# Side-chain swaps in a nanobody against nitrite reductase

The target was nitrite reductase from Cytophagales, possibly a single domain of it: MSKKYTLGANREGAINLLPDGIIKLVQVGSTKVCLVRMAEAVYAFQHLCPHQAASLYEGKVNGMGQVICPLHHYRFDMKTGDVMSGTCPDLKTFPAKLTEEGIVIYI

The starting binder was a nanobody, numbered sequentially like the target: QVQLQESGGGLVQAGGSLRLSCKASGILSRFDIVTWYRQAPGKERELVALIKSDGYTKTVDSVKGRFTISRDNVQNTVYLEMNNLKPEDTAVYYCNAGAYYSGADYWGQGTQVTVSS

Backbone model:
């Protein structure tokens, strides 16, 4: 059963909180979540890389909507969680979107 | 297109210091993270240090307390200050940044650091 969380006070505050292409690490309830905004899209995913638990907050994102782990450069689709390179479990993602009330996340 | 250019390597005696620079050909603030890696002969490339656009930094345990990473968005340059250098720090040092538009990793050509005993 997922819960709804809202970050930021409104749309403008959420955009300021989450600059384009920057990975932020936030506490959402009891879970640490990485957040990335690319234009109007918001992606939320697990903090630690499924391969060997490197922090994805210390990783990179690219223009293809993938997050890249800093340790072994595994790539994961931020929307689906699919592993795009390497052999490891898929990345856990959470539904997230940018709204007039802020960033909405379901965990 | 963004190009990265490392400089500041060289030969130094153990206990000495070097300052590496990674200069970007574009606006550095468009990169969230810049990372230094190193590769010694016969070894895999390893992470050394990283710095994020918000000022967060990390150095790996093997260089903790000896290396400091910093970022100057005005000069579009990231620095790696290396103090108390040891022979095991001998490697080619590379800087890396992810280009937002291309999806490719950008790497510099590398700069050699050689620490003699």
């Amino acid at each position: 059963m997922s819960k709804k969380y809202t970050l930021g006070a409104n749309r403008e505050g959420a955009i300021n909180l989450l600059p384009d292409g920057i990975i932020k690490l936030v506490q959402v309830g009891s879970t640490k979540v990485c957040l990335v905004r690319m234009a109007e899209a918001v992606y939320a995913f697990q903090h630690l890389c499924p391969h060997q638990a490197a922090s994805l907050y210390e990783g990179k994102v690219n223009g293809m909507g993938q997050v890249i782990c800093p340790l072994h450069h595994y790539r994961f689709d931020m929307k689906t969680g699919d592993v795009m390179s390497g052999t490891c479990p898929d990345l856990k993602t959470f539904p997230a979107k940018l709204t007039e009330e802020g960033i909405v996340i379901y965990i | 297109q963004v190009q990265l250019q490392e400089s500041g390597g060289g030969l130094v005696q153990a206990g000495g210091s070097l300052r590496l620079s990674c200069k970007a050909s574009g606006i550095l603030s468009r990169f969230d993270i810049v990372t230094w890696y190193r590769q010694a002969p016969g070894k895999e490339r390893e992470l050394v240090a990283l710095i994020k656009s918000d000022g967060y930094t990390k150095t790996v345990d093997s260089v903790k307390g000896r290396f400091t990473i910093s970022r100057d968005n005005v000069q579009n340059t990231v620095y790696l200050e290396m103090n108390n250098l040891k022979p095991e720090d001998t490697a080619v040092y590379y800087c890396n940044a992810g280009a937002y538009y291309s999806g490719a990793d950008y790497w510099g050509q590398g700069t050699q650091v050689t620490v003699s005993s």

Every structure and effect on binding here came from computation, so each is a plausible estimate and none is a measurement.

## Step 1: Tyr56Asp and Asp105Asn

These swaps seemed to hurt predicted binding badly. In the starting binder, CDR2 Tyr56 lay against target Tyr57 and Glu58 and hydrogen-bonded to the latter, while CDR3 Asp105 formed a salt bridge with target Lys60. The variant could not be placed reliably. It had put a negative charge beside a glutamate and removed one beside a lysine, and either could have been costly. The starting design stayed.

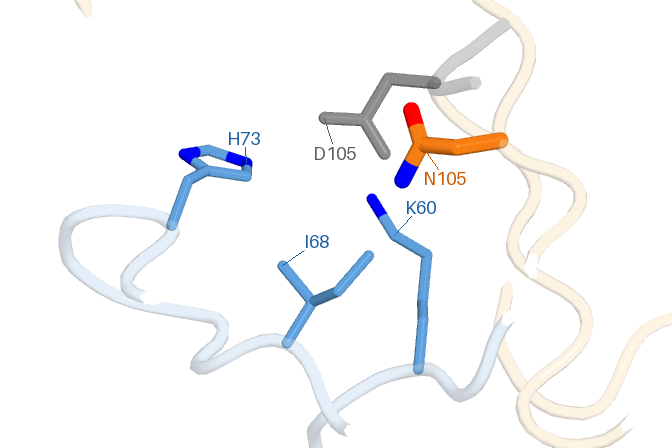
Asp105Asn laid onto the earlier pose near target Lys60, Ile68 and His73, with the old side chain gray, the new one orange and target residues blue. Only one of the repeated predictions is pictured each time, with dashes for its possible hydrogen bonds; only those that persist from model to model count as bonds in the text.

## Step 2: Leu50Asn and Tyr56Asp

This CDR2 pair was predicted to be highly unfavorable for binding and was dropped. Binder Leu50 and Tyr56 had both rested against target Glu58. No dependable pose emerged, but trading their nonpolar surfaces for short polar groups plausibly left that glutamate poorly cradled.

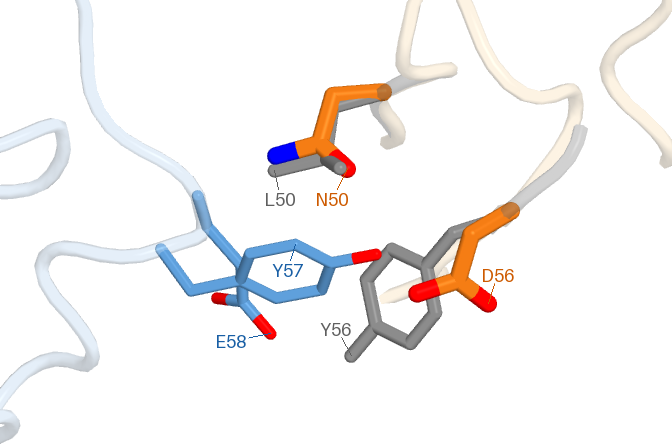
Tyr56Asp and Leu50Asn laid onto the earlier pose beside target Tyr57 and Glu58.

## Step 3: Tyr56Ser and Tyr100Leu

These swaps yielded a binder expected to grip far less firmly than the starting design, which was retained. CDR3 Tyr100 had covered target Gly21 and Met38, and its backbone had hydrogen-bonded to target Gly63. The new pose was uncertain. Serine added no charge at binder position 56, so the loss of either aromatic ring, or both, was a likelier cause than repulsion.

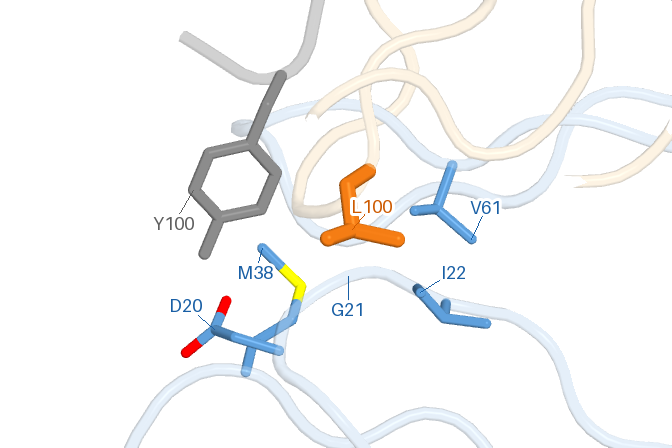
Tyr100Leu laid onto the earlier pose near target Gly21, Ile22 and Met38.

## Step 4: Tyr101Trp and Gly103His

The modeled complex suggested that these CDR3 swaps greatly tightened binding. Binder Gly103 had only grazed target Asn62 and Gly63, whereas histidine laid its ring against Gly63 and Met64. Binder Tyr101 had made no lasting contact, and tryptophan just brushed target Gly63.

New backbone hydrogen bonds also joined binder Tyr100 to target Val61 and binder Ser102 to target Gly63. CDR3 apparently sat more snugly along the target, though neither swap could be credited alone. This became the best design so far.

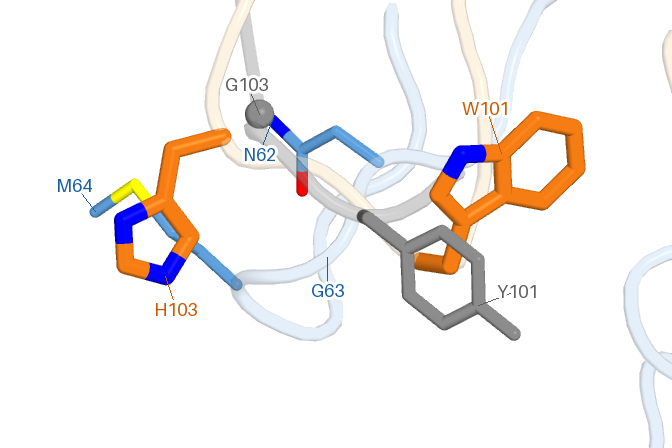
Gly103His and Tyr101Trp beside target Asn62, Gly63 and Met64.

## Step 5: Ala99Tyr and His103Leu

The computed call on this CDR3 pair was much worse, and it was discarded. Binder Ala99 had made a backbone hydrogen bond with target Gly63, but tyrosine held no stable contact. Binder Leu103 still reached target Met64 but left Gly63. Binder Tyr100 now leaned on target Val61 without its backbone bond there. The swaps may have disturbed the close approach that backbone pairing requires.

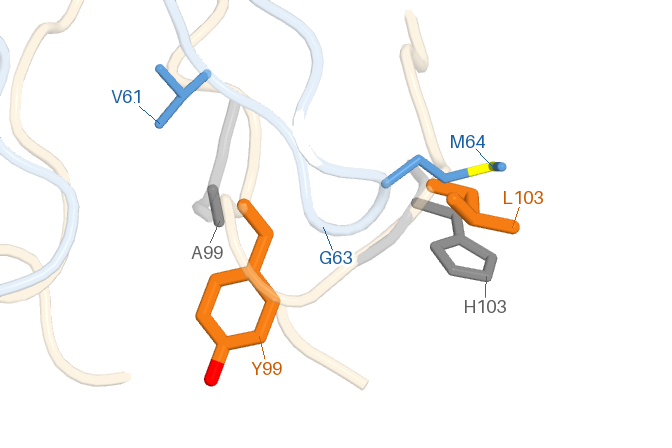
His103Leu and Ala99Tyr near target Val61, Gly63 and Met64.

## Step 6: Lys58Gln and Trp101Asn

Carrying these swaps, the modeled complex appeared far less stable than the step 4 design, which stayed. The binder's CDR2 Lys58 had lain along the target's Glu58 and formed a salt bridge with it, which neutral glutamine could not do. Binder Trp101 had touched the target only lightly but might have shaped CDR3. Without a trustworthy pose, both explanations remained tentative.

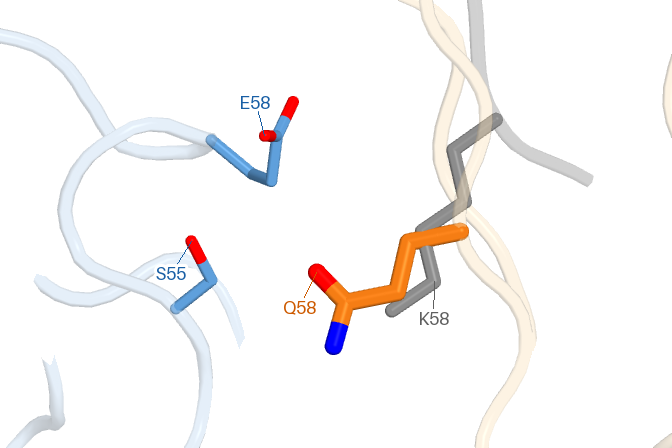
Lys58Gln near target Ser55 and Glu58.

## Step 7: Ile33Leu and Asp105Glu

This change seemed to hurt predicted binding severely and was not kept. CDR1 Ile33 had contacted target Glu58 and Lys60, while leucine kept only Lys60. Binder Glu105 preserved the salt bridge to that lysine. Elsewhere, framework Trp107 left target His73, and binder Tyr100 lost its backbone bond to target Val61. Even these conservative swaps apparently shifted how the binder sat.

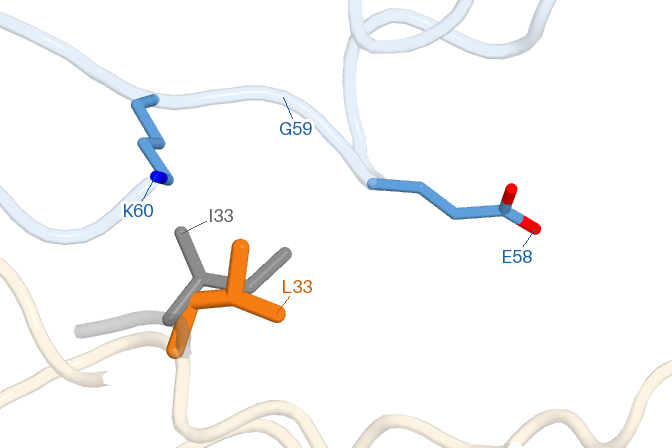
Ile33Leu beside target Glu58, Gly59 and Lys60.

## Step 8: Asp32Asn and Tyr56Phe

This pair was computed to be strongly unfavorable for binding and was set aside. CDR1 Asp32 had nestled against target Ile22 and hydrogen-bonded to the backbone of Ile23, but asparagine moved over to target Asp20 and Gly21. Binder Phe56, lacking the hydroxyl, stayed against target Tyr57 but lost Glu58.

Binder Asp54 exchanged its hydrogen bond to target Tyr57 for a salt bridge with target Lys24, and the backbone bond to target Val61 disappeared. The new polar contacts evidently did not make up for the old ones.

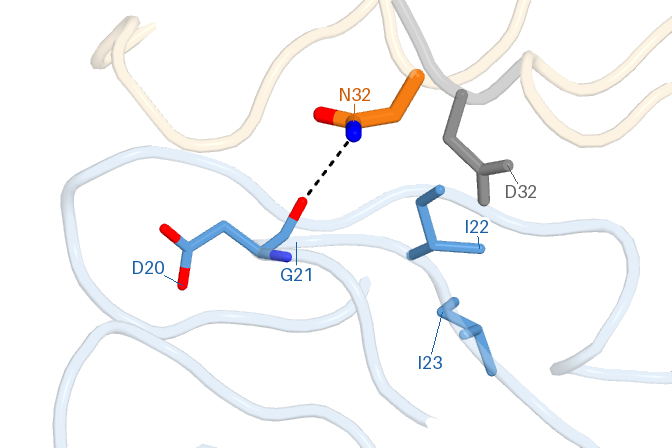
Asp32Asn beside target Asp20, Gly21, Ile22 and Ile23.

## Step 9: Asp54Ile and Ala99Val

These swaps gave a binder predicted to grip much less firmly than the best design so far, and they were dropped. Isoleucine could not replace the hydrogen bond from CDR2 Asp54 to target Tyr57. Branched valine may have crowded the spot where binder Ala99 bonded to the backbone of target Gly63. The pose was too uncertain to check either idea.

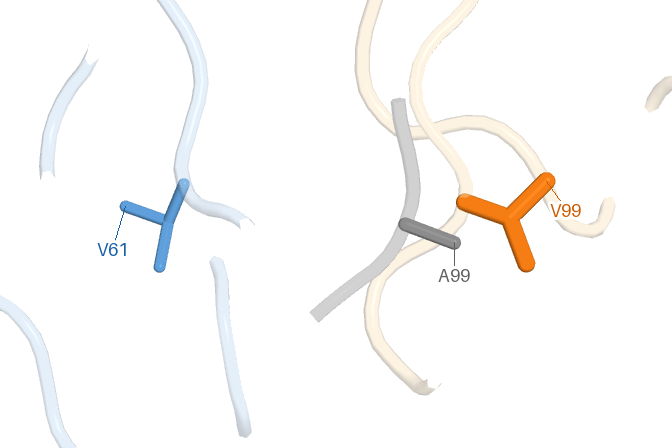
Ala99Val near target Val61.

## Step 10: Lys58Val and Tyr100Lys

Modeling suggested that this pair greatly loosened binding, so the step 4 design remained. Valine removed the binder's charge partner for target Glu58. Binder Tyr100 had lain over target Asp20 and Gly21, with backbone bonds to Val61 and Gly63. Lysine might in principle have paired with that aspartate, but it lacked the broad ring, and no convincing pose formed.

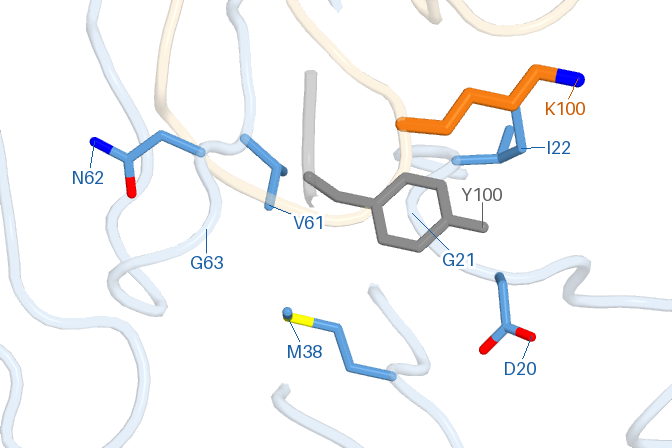
Tyr100Lys laid onto the earlier pose near target Asp20, Gly21, Val61 and Gly63.

## Step 11: Asp32Gln and Ser102Thr

The predicted call here was worse, and neither swap was kept. The longer binder Gln32 abandoned target Ile22 and Ile23 for Lys60 and the backbone of Val61. Binder Thr102 preserved serine's backbone bond to target Gly63. However, binder Asp54 and Tyr100 lost their hydrogen bonds to target Tyr57 and Val61, respectively. As in step 8, the decline accompanied position 32 leaving its original site.

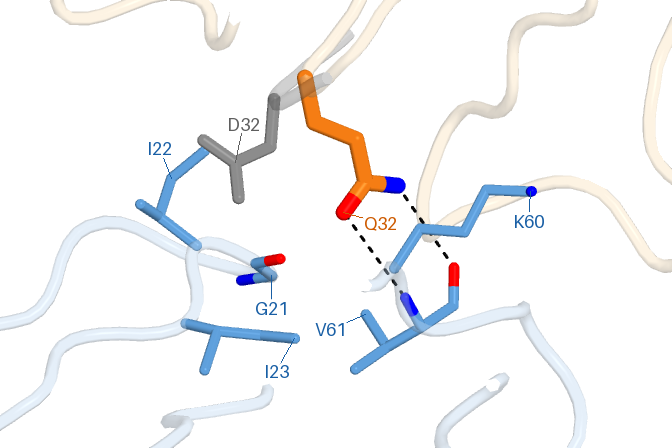
Asp32Gln near target Ile22, Ile23, Lys60 and Val61.

## Step 12: Asp32Trp and Tyr100Val

With these swaps, the computed complex appeared much less stable than the best design so far, and they were rejected. No reliable pose was found. Tryptophan was probably ill suited to binder Asp32's polar site at the target Ile23 backbone, and valine was likely too short to cover target Asp20 and Gly21.

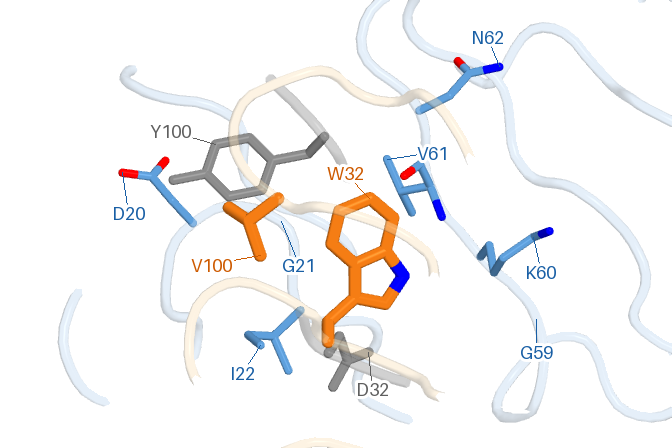
Tyr100Val and Asp32Trp laid onto the earlier pose near target Asp20, Gly21, Ile22 and Lys60.

## Step 13: Ile33Ala and Asp105Glu

This change seemed to help predicted binding. Binder Ala33 only skimmed target Glu58, Gly59 and Lys60, giving up isoleucine's closer contacts. Binder Glu105, one carbon longer than aspartate, kept the Lys60 salt bridge while also reaching target Ile68 and hydrogen-bonding to His73.

Step 7 had made the same glutamate swap on the same parent, so alanine clearly outperformed leucine in that setting. The smaller side chain perhaps let the binder settle where glutamate could use its reach. Both swaps entered the best design so far.

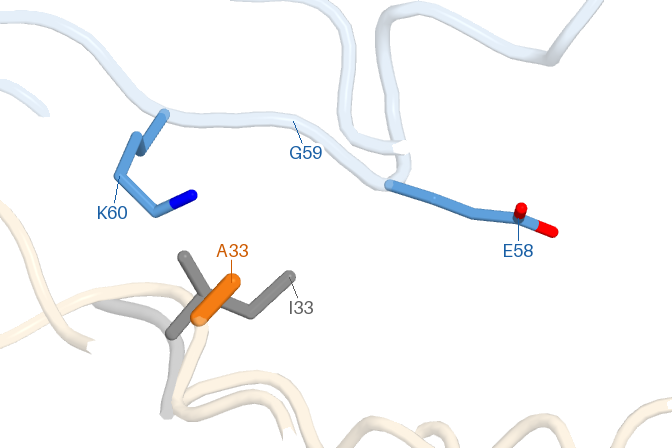
Ile33Ala beside target Glu58, Gly59 and Lys60.

## Step 14: Gly98Phe and Trp101Tyr

This CDR3 pair was predicted to be very unfavorable for binding and was dropped. Binder Gly98 had been in faint contact with target Lys60 and Val61. Phenylalanine pressed against Lys60 and Ile68, while binder Glu105 lost Ile68, possibly displaced by the ring. Position 101 shifted its light touch from target Gly63 to Asp20. Binder Ala33 and Thr35 gained contacts with target Lys60, and Tyr100 with target Met38, so the contacts did not explain so large a decline.

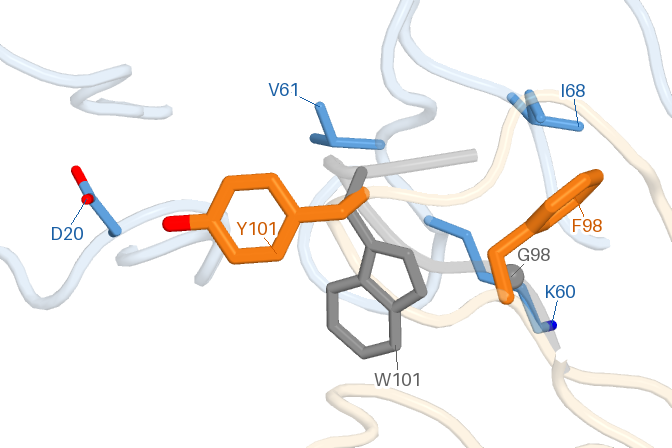
Gly98Phe and Trp101Tyr near target Asp20, Lys60, Val61 and Ile68.

## Step 15: Lys58Tyr and Tyr100Leu

These swaps yielded a binder expected to grip far less firmly than the step 13 design, which stayed. Binder Tyr58 still lay against target Glu58 but offered no salt bridge. Binder Leu100 moved from target Asp20 and Gly21 to Gly21 and Ile22, without the backbone bond to Gly63, and binder His103 lost target Met64. Nonpolar contact apparently could not replace charge and backbone pairing.

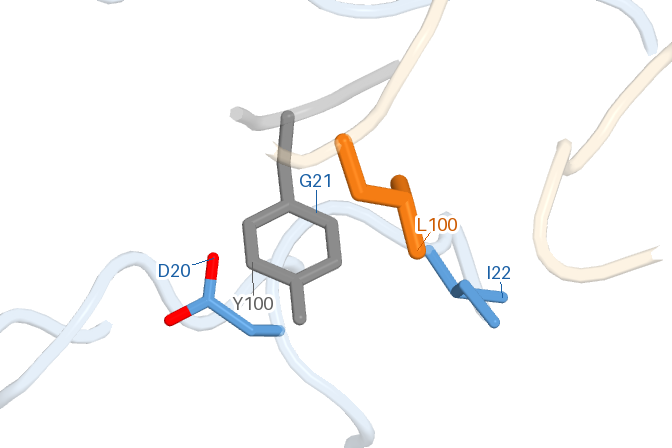
Tyr100Leu beside target Asp20, Gly21 and Ile22, with the old binder laid onto the new pose.

## Step 16: Tyr56Phe and Lys58Glu

The model suggested that this CDR2 pair sharply loosened binding, and it was discarded. It removed the binder's hydroxyl and positive charge from around target Glu58 and put another carboxylate there. Repulsion was a reasonable suspect, although the variant had no credible pose.

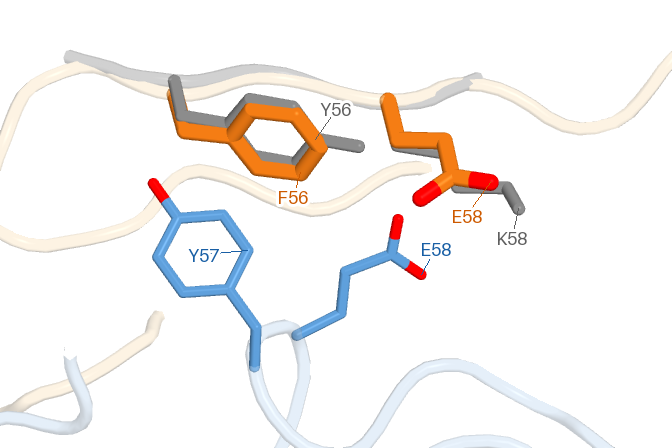
Tyr56Phe and Lys58Glu laid onto the earlier pose beside target Tyr57 and Glu58.

## Step 17: Ala99Tyr and Ser102Leu

The modeled call on these CDR3 swaps was worse, so they were not kept. Binder Ala99 had lightly touched target Val61, Asn62 and Gly63, and binder Ser102 had bonded to the Gly63 backbone. Neither replacement held a lasting contact, and binder His103 came away from target Gly63 and Met64. The added bulk probably lifted this part of the loop.

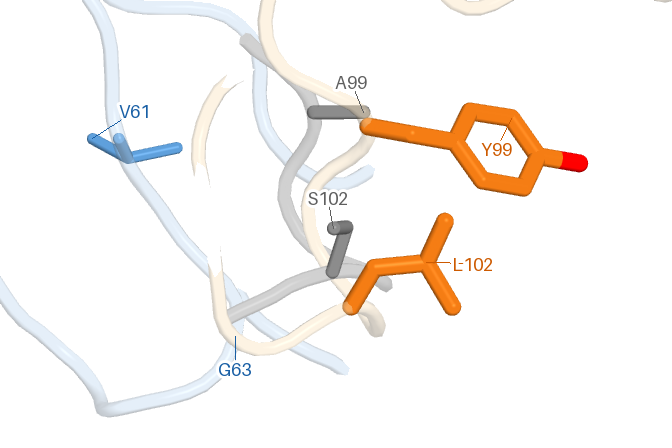
Ala99Tyr and Ser102Leu near target Val61 and Gly63.

## Step 18: Phe31Ile and Gly98Leu

Carrying these swaps, the predicted complex appeared more stable than the best design so far, and both were kept. Neither residue at CDR1 position 31 made a persistent target contact. Binder Leu98 filled space that glycine had left against target Lys60, Val61 and Asn62 and, unlike phenylalanine, left binder Glu105 against target Ile68.

Binder Ala33 and Thr35 also engaged target Lys60, but they had done so in steps 14, 15 and 17 too. Leucine's fit was the likelier explanation, though an indirect effect of Ile31 could not be excluded.

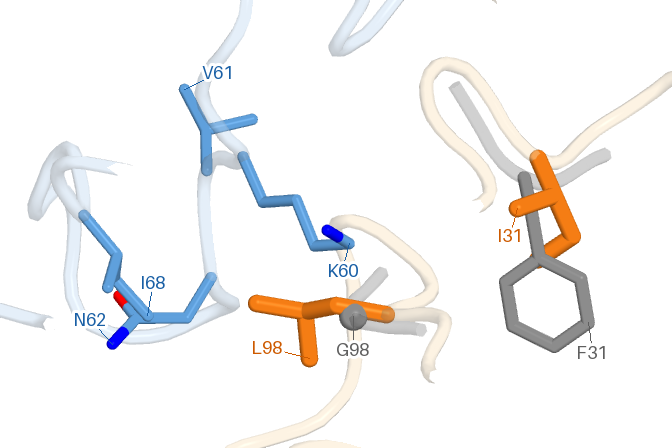
Gly98Leu and Phe31Ile with target Lys60, Val61, Asn62 and Ile68.

## The resulting design

The step 18 design was the best overall, with a confidently modeled interface and far better predicted binding than the start. It carried Phe31Ile, Ile33Ala, Gly98Leu, Tyr101Trp, Gly103His and Asp105Glu.

Its sequence was: QVQLQESGGGLVQAGGSLRLSCKASGILSRIDAVTWYRQAPGKERELVALIKSDGYTKTVDSVKGRFTISRDNVQNTVYLEMNNLKPEDTAVYYCNALAYWSHAEYWGQGTQVTVSS

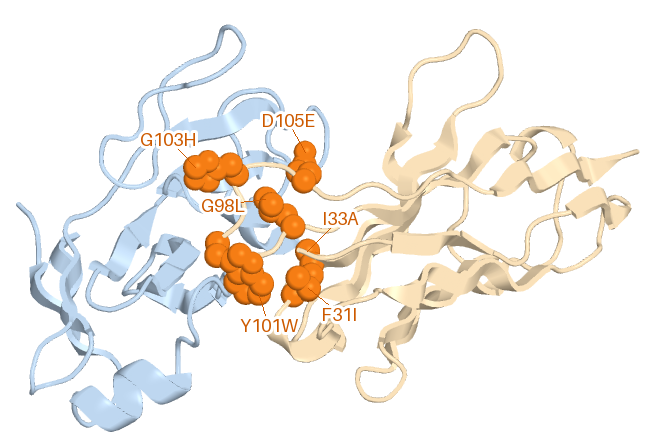
The whole final complex, with the target pale blue, the binder pale orange and the side chains that differ from the start as orange spheres.

## What this target wants from a binder

Because swaps came in pairs, preferences at single positions remained inferences. Around the target's helical Tyr57 and Glu58, the predictions favored the original CDR2: nonpolar Leu50, hydrogen-bonding Lys52 and Asp54, the ring and hydroxyl of Tyr56, and positively charged Lys58. At target Ile22 and Ile23, they favored the short, acidic Asp32 of CDR1.

Along target Lys60 to Met64, they favored close backbone pairing by CDR3, with leucine at binder position 98, small residues at 99 and 102, and Trp101 together with His103. The ring of binder Tyr100 covered target Asp20, Gly21 and Met38, while binder Thr35 and Asn96 hydrogen-bonded to target Lys60. A small Ala33 went well with Glu105, which in the final model engaged target Ile68 and His73 and no longer showed its Lys60 salt bridge. Framework Tyr37 and Trp107 also rested against target His73.

The predictions argued against replacing binder Asp32, Tyr56, Lys58 or Tyr100, adding negative charge beside target Glu58, or enlarging binder Ala99. Added bulk appeared useful where it filled room beside a binder glycine without displacing neighboring contacts.